# Refining a minibinder against a Bacillus DUF5082 protein

The target is a DUF5082 domain-containing protein from Bacillus.

Target sequence: MFGEMLGLSFVKTQLSLKKENLEDLKACKTNLKNIQQEFLESKDKITEPALSSDTWQGSLANKFEFIRDEINTEYQDLKGKQLNEVITKIEDKINTLIDDIDGLKNQITSIEKEIEKQKNKNSHR

Starting binder sequence: MNKLFEKVEKEGEIMFEDLKESADNPDLKEIAEYLEPLFYKNAGNPELQLIVIKIVAKLLQFFIQLKKKRKKRRRR

The two are predicted to dock like this:
């Protein structure tokens, strides 16, 4: 009886901590998706402001426009593919926590059944 | 121009250290570690590294707010 009640208290504490971490990870995933959406919808693109041809002449203007085109491709990869990879890793972590929480709930149910079983034996007497 | 690259690299290092230090649990710290390769993959490209720094700055504000919420709940 005493050992089972101590084990129950430990598992309940672990369950509470895991639930808090799960809440934090879900909120973090939502926040990161919102940040990504801000960059996807933003007019603050890497190619703005556009430079007029009158301000930039000769090879310097041509070099600057070429560099911006290459950076824009990498910018699309960053805000899309690379951020999605991070979001997927967070989703995997969330799924692991959900599984951990389910396992802890099952442990609690098992311990509670054992405690009830011993209470019934004692009261039979 | 080299000075700009060095300044952006230094700012990134500081921001990632701040993000990791502000993480209230190891699961949140791992998110900072997931973002860190995005910054260093773009070494030599300060405009892309600055975008990563902007993302980190926004997430740092979120981690700080989360810490405040946890302190409030644990006082009960």
């Amino acid at each position: 009886m005493f050992g089972e009640m101590l084990g129950l208290s430990f598992v309940k504490t672990q369950l509470s901590l895991k639930k808090e971490n799960l809440e934090d990870l879900k909120a973090c995933k939502t926040n990161l998706k919102n940040i990504q959406q801000e960059f996807l919808e933003s007019k603050d693109k890497i190619t703005e402001p556009a430079l007029s041809s009158d301000t930039w002449q000769g090879s310097l203007a041509n070099k600057f426009e070429f560099i911006r085109d290459e950076i824009n491709t990498e910018y699309q990869d960053l805000k899309g593919k690379q951020l999605n990879e991070v979001i997927t890793k967070i989703e995997d972590k969330i799924n692991t926590l959900i599984d951990d929480i389910d396992g802890l709930k099952n442990q609690i149910t098992s311990i509670e059944k054992e405690i009830e079983k011993q209470k019934n034996k004692n009261s039979h007497r | 121009m080299n000075k700009l690259f060095e300044k952006v690299e230094k700012e990134g290092e500081i921001m990632f250290e701040d993000l990791k230090e502000s993480a209230d649990n190891p699961d949140l710290k791992e998110i900072a570690e997931y973002l860190e390769p995005l910054f260093y993959k773009n070494a030599g490209n300060p405009e892309l590294q600055l975008i990563v720094i902007k993302i980190v700055a926004k997430l740092l504000q979120f981690f700080i707010q989360l810490k405040k919420k946890r302190k409030k709940r644990r006082r009960r």

All structures and binding effects described here come from computation, not from measurement.

## Trial 1

The binder changes I to F at position 31 and F to Y at position 62. I31 touches the target's L25, C28 and I90, and F62 its A27, C28 and N31.

The pair is predicted to be harmless, but the starting binder remains the parent sequence, the one later changes build on. F31 trades target L25 for L32, while Y62 keeps the same neighbours.

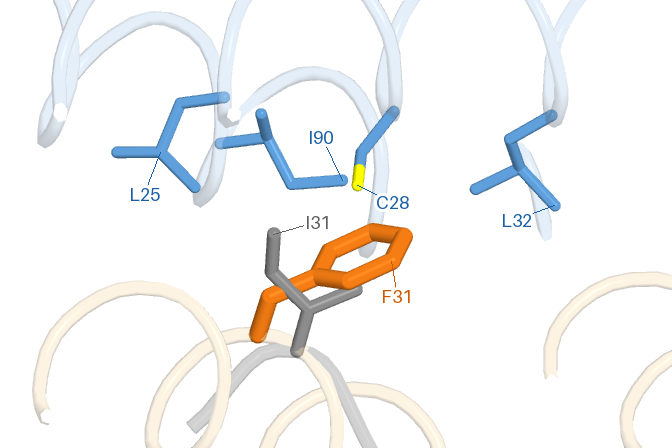
I to F at position 31 beside target L25, C28, L32 and I90, with the old side chain gray, the new one orange and target residues blue. These views use one predicted model apiece and draw its polar contacts as dashes; a bond that most other predictions lack is treated as absent in the text.

## Trial 2

Next come E to W at position 30, I to V at position 31 and R to K at position 74. Binder E30 and R74 form salt bridges with target K93 and E20, respectively, and I31 sits in its nonpolar patch.

The modelled interface holds steady, and the parent sequence stays. Both bridges disappear and V31 loses target L25, but W30 lies against the target's K89, I90 and K93, perhaps compensating.

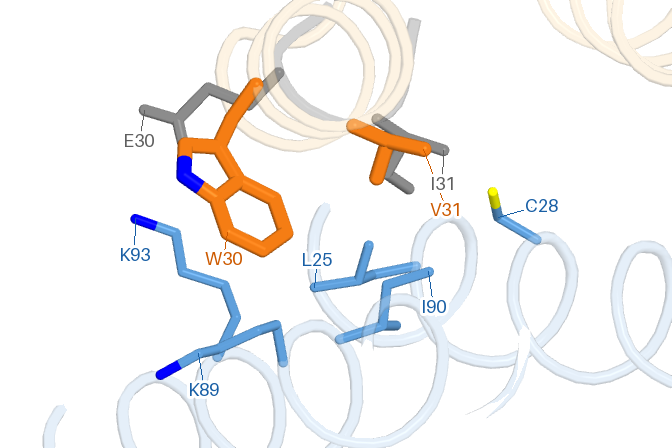
I to V at position 31 and E to W at position 30, near target C28, I90 and K93.

## Trial 3

This trial pairs I to Q at position 31 with I to L at position 51. Both isoleucines meet hydrophobic surfaces, in I51's case the target's F39, I46, Y75 and L78.

The predicted loss is large, leaving no reliable binding pose, and both changes are dropped. Position 31 tolerates phenylalanine and valine, so burying polar glutamine is a likely cause.

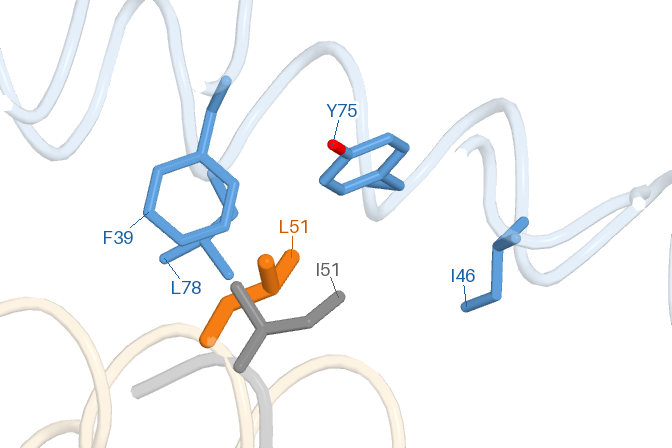
I to L at position 51, overlaid on the parent's pose beside target F39, I46, Y75 and L78.

## Trial 4

The changes are Y to L at position 34 and N to H at position 42. Y34 covers target V86, K89 and I90, while N42 grazes target Q82.

Predicted binding is about the same, so neither is kept. L34 retains only target K89, a reduction that H42's hydrogen bond to Q82 may offset.

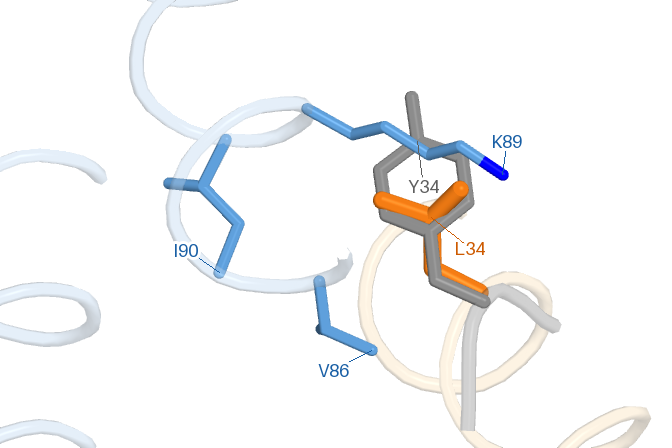
Y to L at position 34, facing target V86, K89 and I90.

## Trial 5

I to V at position 55 accompanies F to L at position 62. I55 contacts target I35, F39 and L83, and F62 rests around target C28.

The effect is predicted to be neutral, and the parent sequence stands. The shorter V55 loses target L83, but L62 keeps the ring's partners, suggesting that an aromatic is optional there.

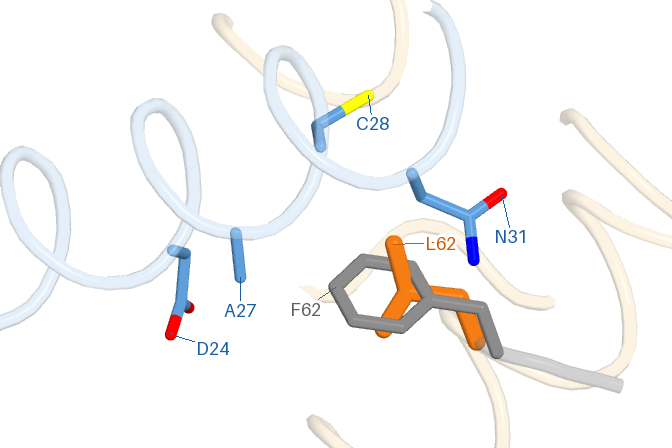
F to L at position 62, near target A27, C28 and N31.

## Trial 6

F to L at position 62 returns, now with D to Y at position 27. Binder D27 hydrogen-bonds to the target's N21, touches its L25 and pairs with its K93.

The modelled interface improves, and this becomes the parent sequence. Y27 hydrogen-bonds to target K18 and lies across N21, L25, K93 and L97, while L62 loses target A27. Tyrosine plausibly suits this mixed surface by combining a broad ring with a polar tip, though neither change is tested alone.

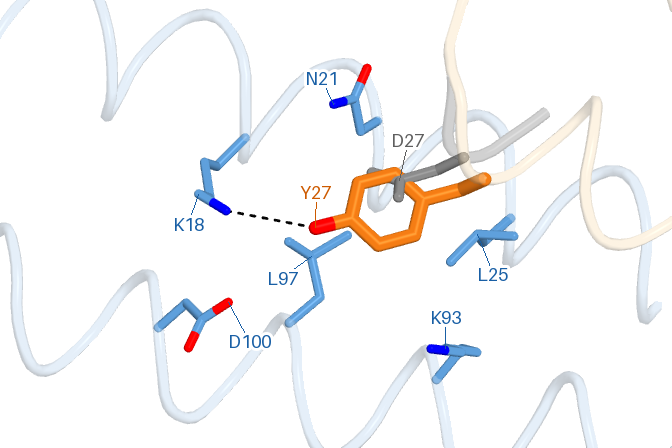
D to Y at position 27, among target K18, N21, L25, K93 and L97.

## Trial 7

The binder takes E to W at position 11, R to F at position 70 and R to P at position 73. E11 has no steady partner, R70 bridges to target E20 and D24, and R73 to target E23.

This variant is predicted to bind more weakly and is set aside. Of the new residues, only F70 holds a contact, with target E20. The lost charge pairing probably matters, and proline may also disturb the helix.

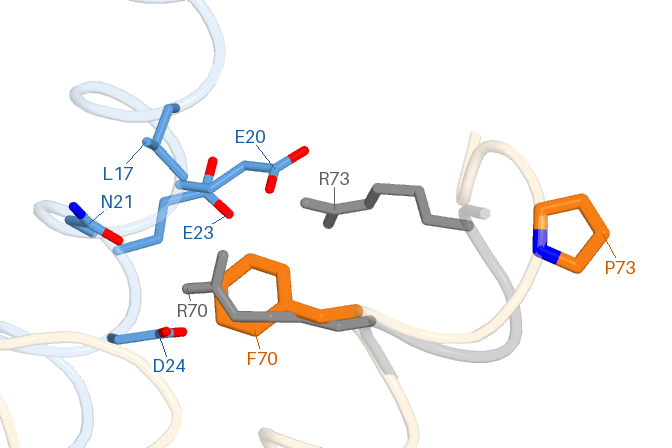
R to F at position 70 and R to P at position 73, opposite target E20, E23 and D24.

## Trial 8

Here Y to I at position 34 joins L to V at position 48. Y34 spans target V86, K89 and I90, and L48 reaches target E74, Y75 and L78.

The modelled interaction gets weaker, so the parent sequence stays. I34 loses target I90, and V48 keeps only L78. Since position 34 tolerates leucine, the shortening at 48 is the likelier cause.

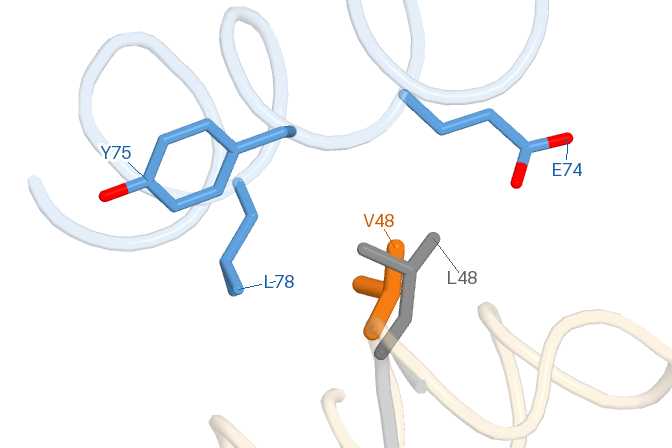
L to V at position 48, beside target E74, Y75 and L78.

## Trial 9

The changes are L to M at position 4, which has no stable target contact, and Y to L at position 27, whose ring stretches between target K18 and L97.

They are predicted to be harmful and are discarded. L27 touches target N21, D24 and L25 but misses K18, K93 and L97, and binder N25 loses its hydrogen bonds. This supports a role for tyrosine's reach and hydroxyl.

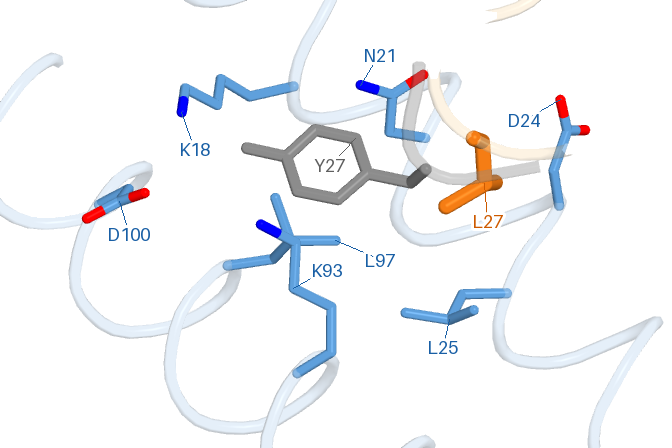
Y to L at position 27, with target K18, N21, L25, K93 and L97.

## Trial 10

F to Y at position 5 comes with E to K at position 30. F5 makes no lasting target contact, whereas E30 pairs with target K93.

The modelled interface deteriorates sharply, with no dependable placement for the binder, and neither change survives. Tryptophan removes the same bridge harmlessly in trial 2, so repulsion from target K89 and K93 is a likelier explanation than the missing bridge.

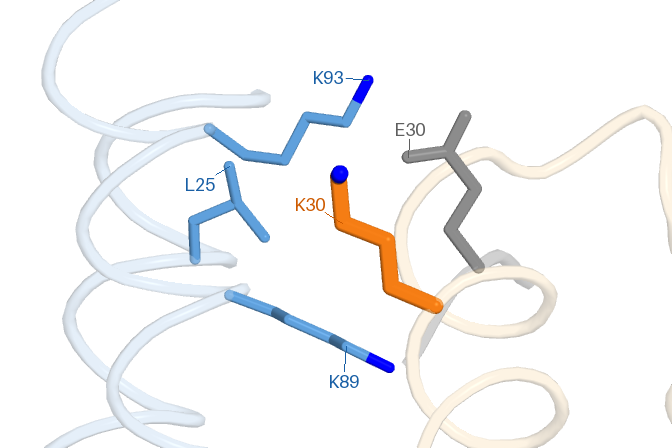
E to K at position 30, overlaid on the parent's pose near target K89 and K93.

## Trial 11

This trial combines K to V at position 7, N to P at position 25 and L to T at position 38. K7 lacks a steady partner, loop residue N25 hydrogen-bonds to target N21 and D24, and L38 meets target L78, Q82 and V86.

A large predicted loss rules the set out and leaves the pose uncertain. Proline cannot donate asparagine's hydrogen bonds, and threonine offers less hydrophobic surface than leucine, so either could contribute.

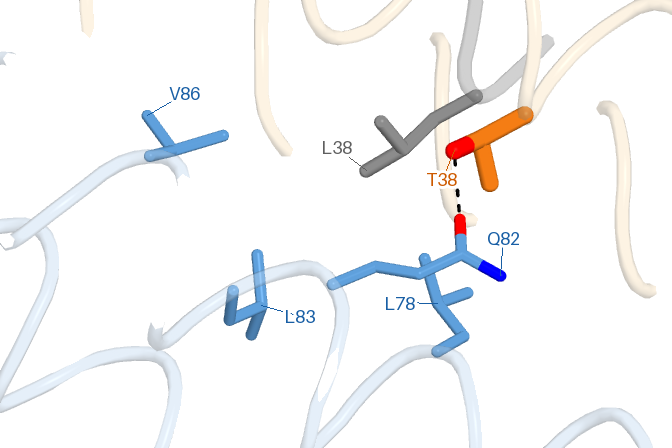
L to T at position 38, near target L78, Q82 and V86.

## Trial 12

The binder changes I to V at position 31, K to R at position 41 and I to M at position 51. I31 touches target L25, C28 and I90, K41 brushes target Q82 and E85, and I51 meets target F39, Y75 and L78.

The variant is predicted to bind more tightly and becomes the parent sequence. R41 settles against target Q82 and forms a salt bridge with E85, a possible source of the gain. M51 keeps the same partners, though its flexibility may ease the fit, and V31 again loses target L25.

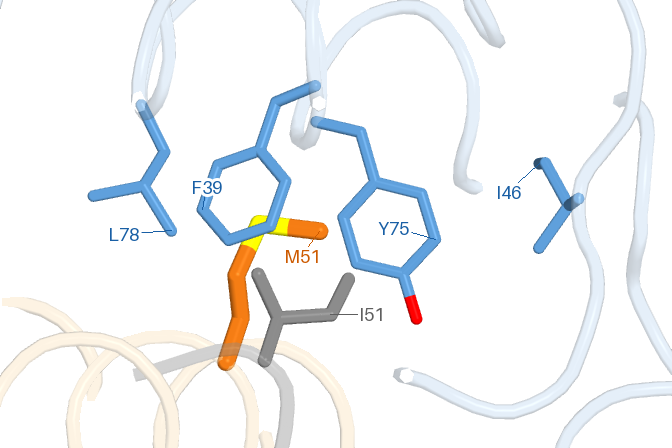
I to M at position 51, beside target F39, Y75 and L78.

## Trial 13

Next are E to I at position 47 and L to A at position 62. E47 leans on target F64 and Y75, and L62 on target C28 and N31.

Predicted binding hardly moves, and neither change is adopted. I47 shifts to target I71, and A62 keeps only N31. Position 62 appears undemanding about size.

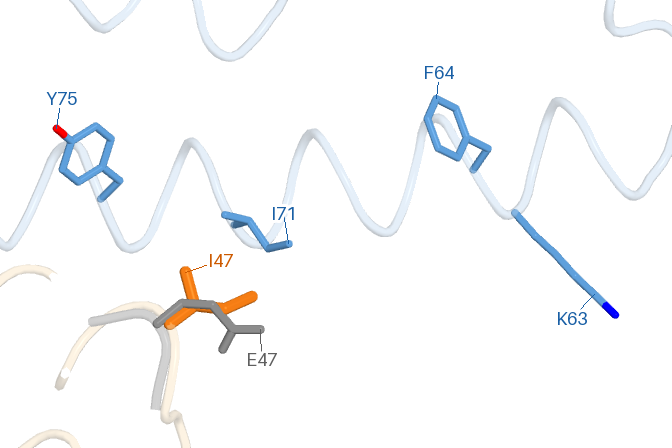
E to I at position 47, near target F64, I71 and Y75.

## Trial 14

E to R at position 30 is paired with L to F at position 66. E30 bridges to target K93, and L66 touches target D24.

The modelled interaction gets much weaker, no convincing pose emerges, and the parent sequence stays. The echo of trial 10 points to charge repulsion, although the bulkier F66 could contribute.

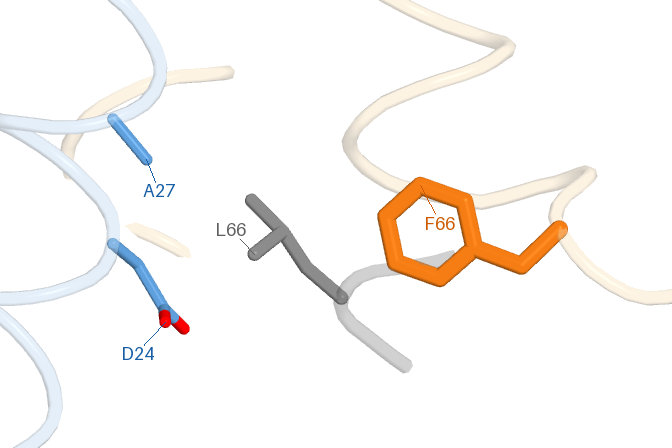
L to F at position 66, overlaid on the parent's pose beside target D24 and A27.

## Trial 15

The changes are L to D at position 4, L to F at position 35 and L to Y at position 62. On the target, L4 grazes L60, L35 touches V86, and L62 meets C28 and N31.

The result is a predicted loss, and none is kept. D4 has no steady partner, yet F35 adds target L32 and L83, and Y62 hydrogen-bonds to the backbone of target D24. Binder L48 and L59 lose some packing, but the contacts do not clearly explain the outcome.

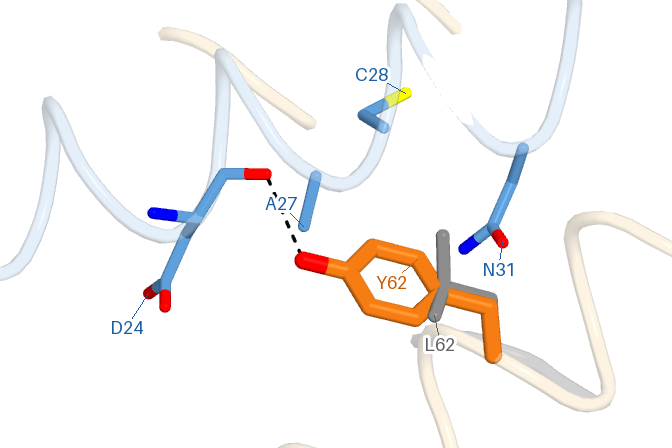
L to Y at position 62, with target D24, A27, C28 and N31.

## Trial 16

N to K at position 45 accompanies R to E at position 73. Loop residue N45 hydrogen-bonds to target E74, and R73 pairs with target E23.

Together they are predicted to be helpful, and both enter the parent sequence. K45 forms a salt bridge with target E74, while E73 sits near the like-charged target E20 and R41 loses its bridge. The new pairing, plus contacts from binder L4 and K7 to target F64 and W56, may outweigh those costs.

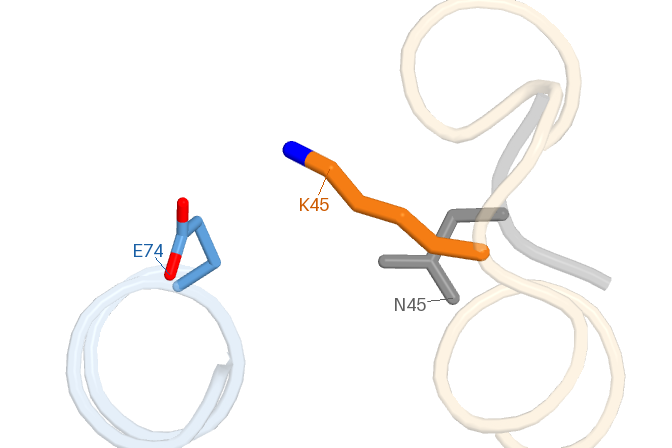
N to K at position 45, opposite target E74.

## Trial 17

The binder takes R to S at position 41 and L to P at position 50. R41 hydrogen-bonds to target Q82, and L50 rests on target L60 and F64.

The modelled interface deteriorates, so both are dropped. Neither new residue holds a contact, and the binder's first helix loses target W56 and F64. Shorter side chains and a proline within a helix are both plausible causes.

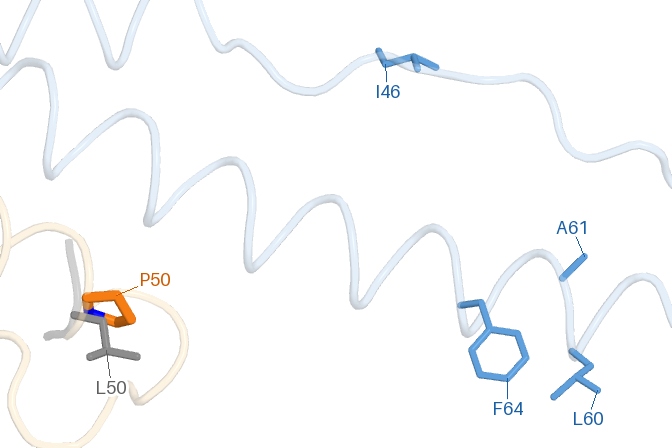
L to P at position 50, near target L60 and F64.

## What this target wants from a binder

The best design comes from trial 16 and is predicted to bind far more tightly than the start. It carries Y27, V31, R41, K45, M51, L62 and E73.

Final sequence: MNKLFEKVEKEGEIMFEDLKESADNPYLKEVAEYLEPLFYRNAGKPELQLMVIKIVAKLLQLFIQLKKKRKKERRR

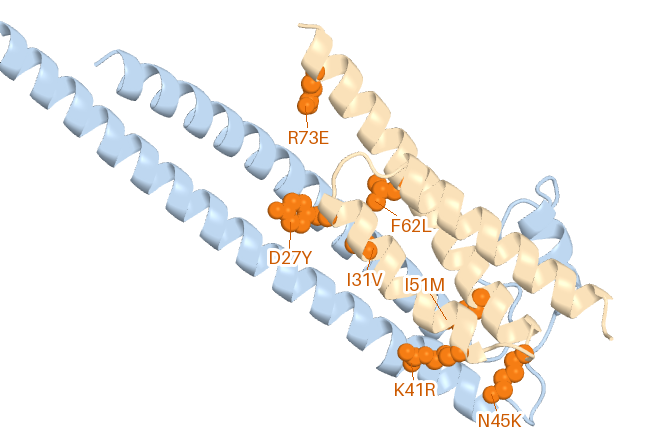
The final complex, with the target pale blue, the binder pale orange and side chains that differ from the start as orange spheres.

The predictions favor a hydrophobic core, with binder position 31 against target C28 and I90, and positions 38, 48, 51 and 55 across the target's F39, Y75, L78 and V86. Leucine looks preferable to shorter residues at 38 and 48, while 62 accepts a range of sizes.

Around that core, they favor tyrosine at binder position 27, a long polar side chain at 41, and matched charges: glutamate at 30 by target K93, lysine at 45 by target E74, and arginine at 70 by target E23 and D24.

They disfavor positive charge at binder position 30, polar residues at 31 or 38, and proline in the contacting helices or at loop position 25. Because every trial combines changes, each of these preferences remains an inference.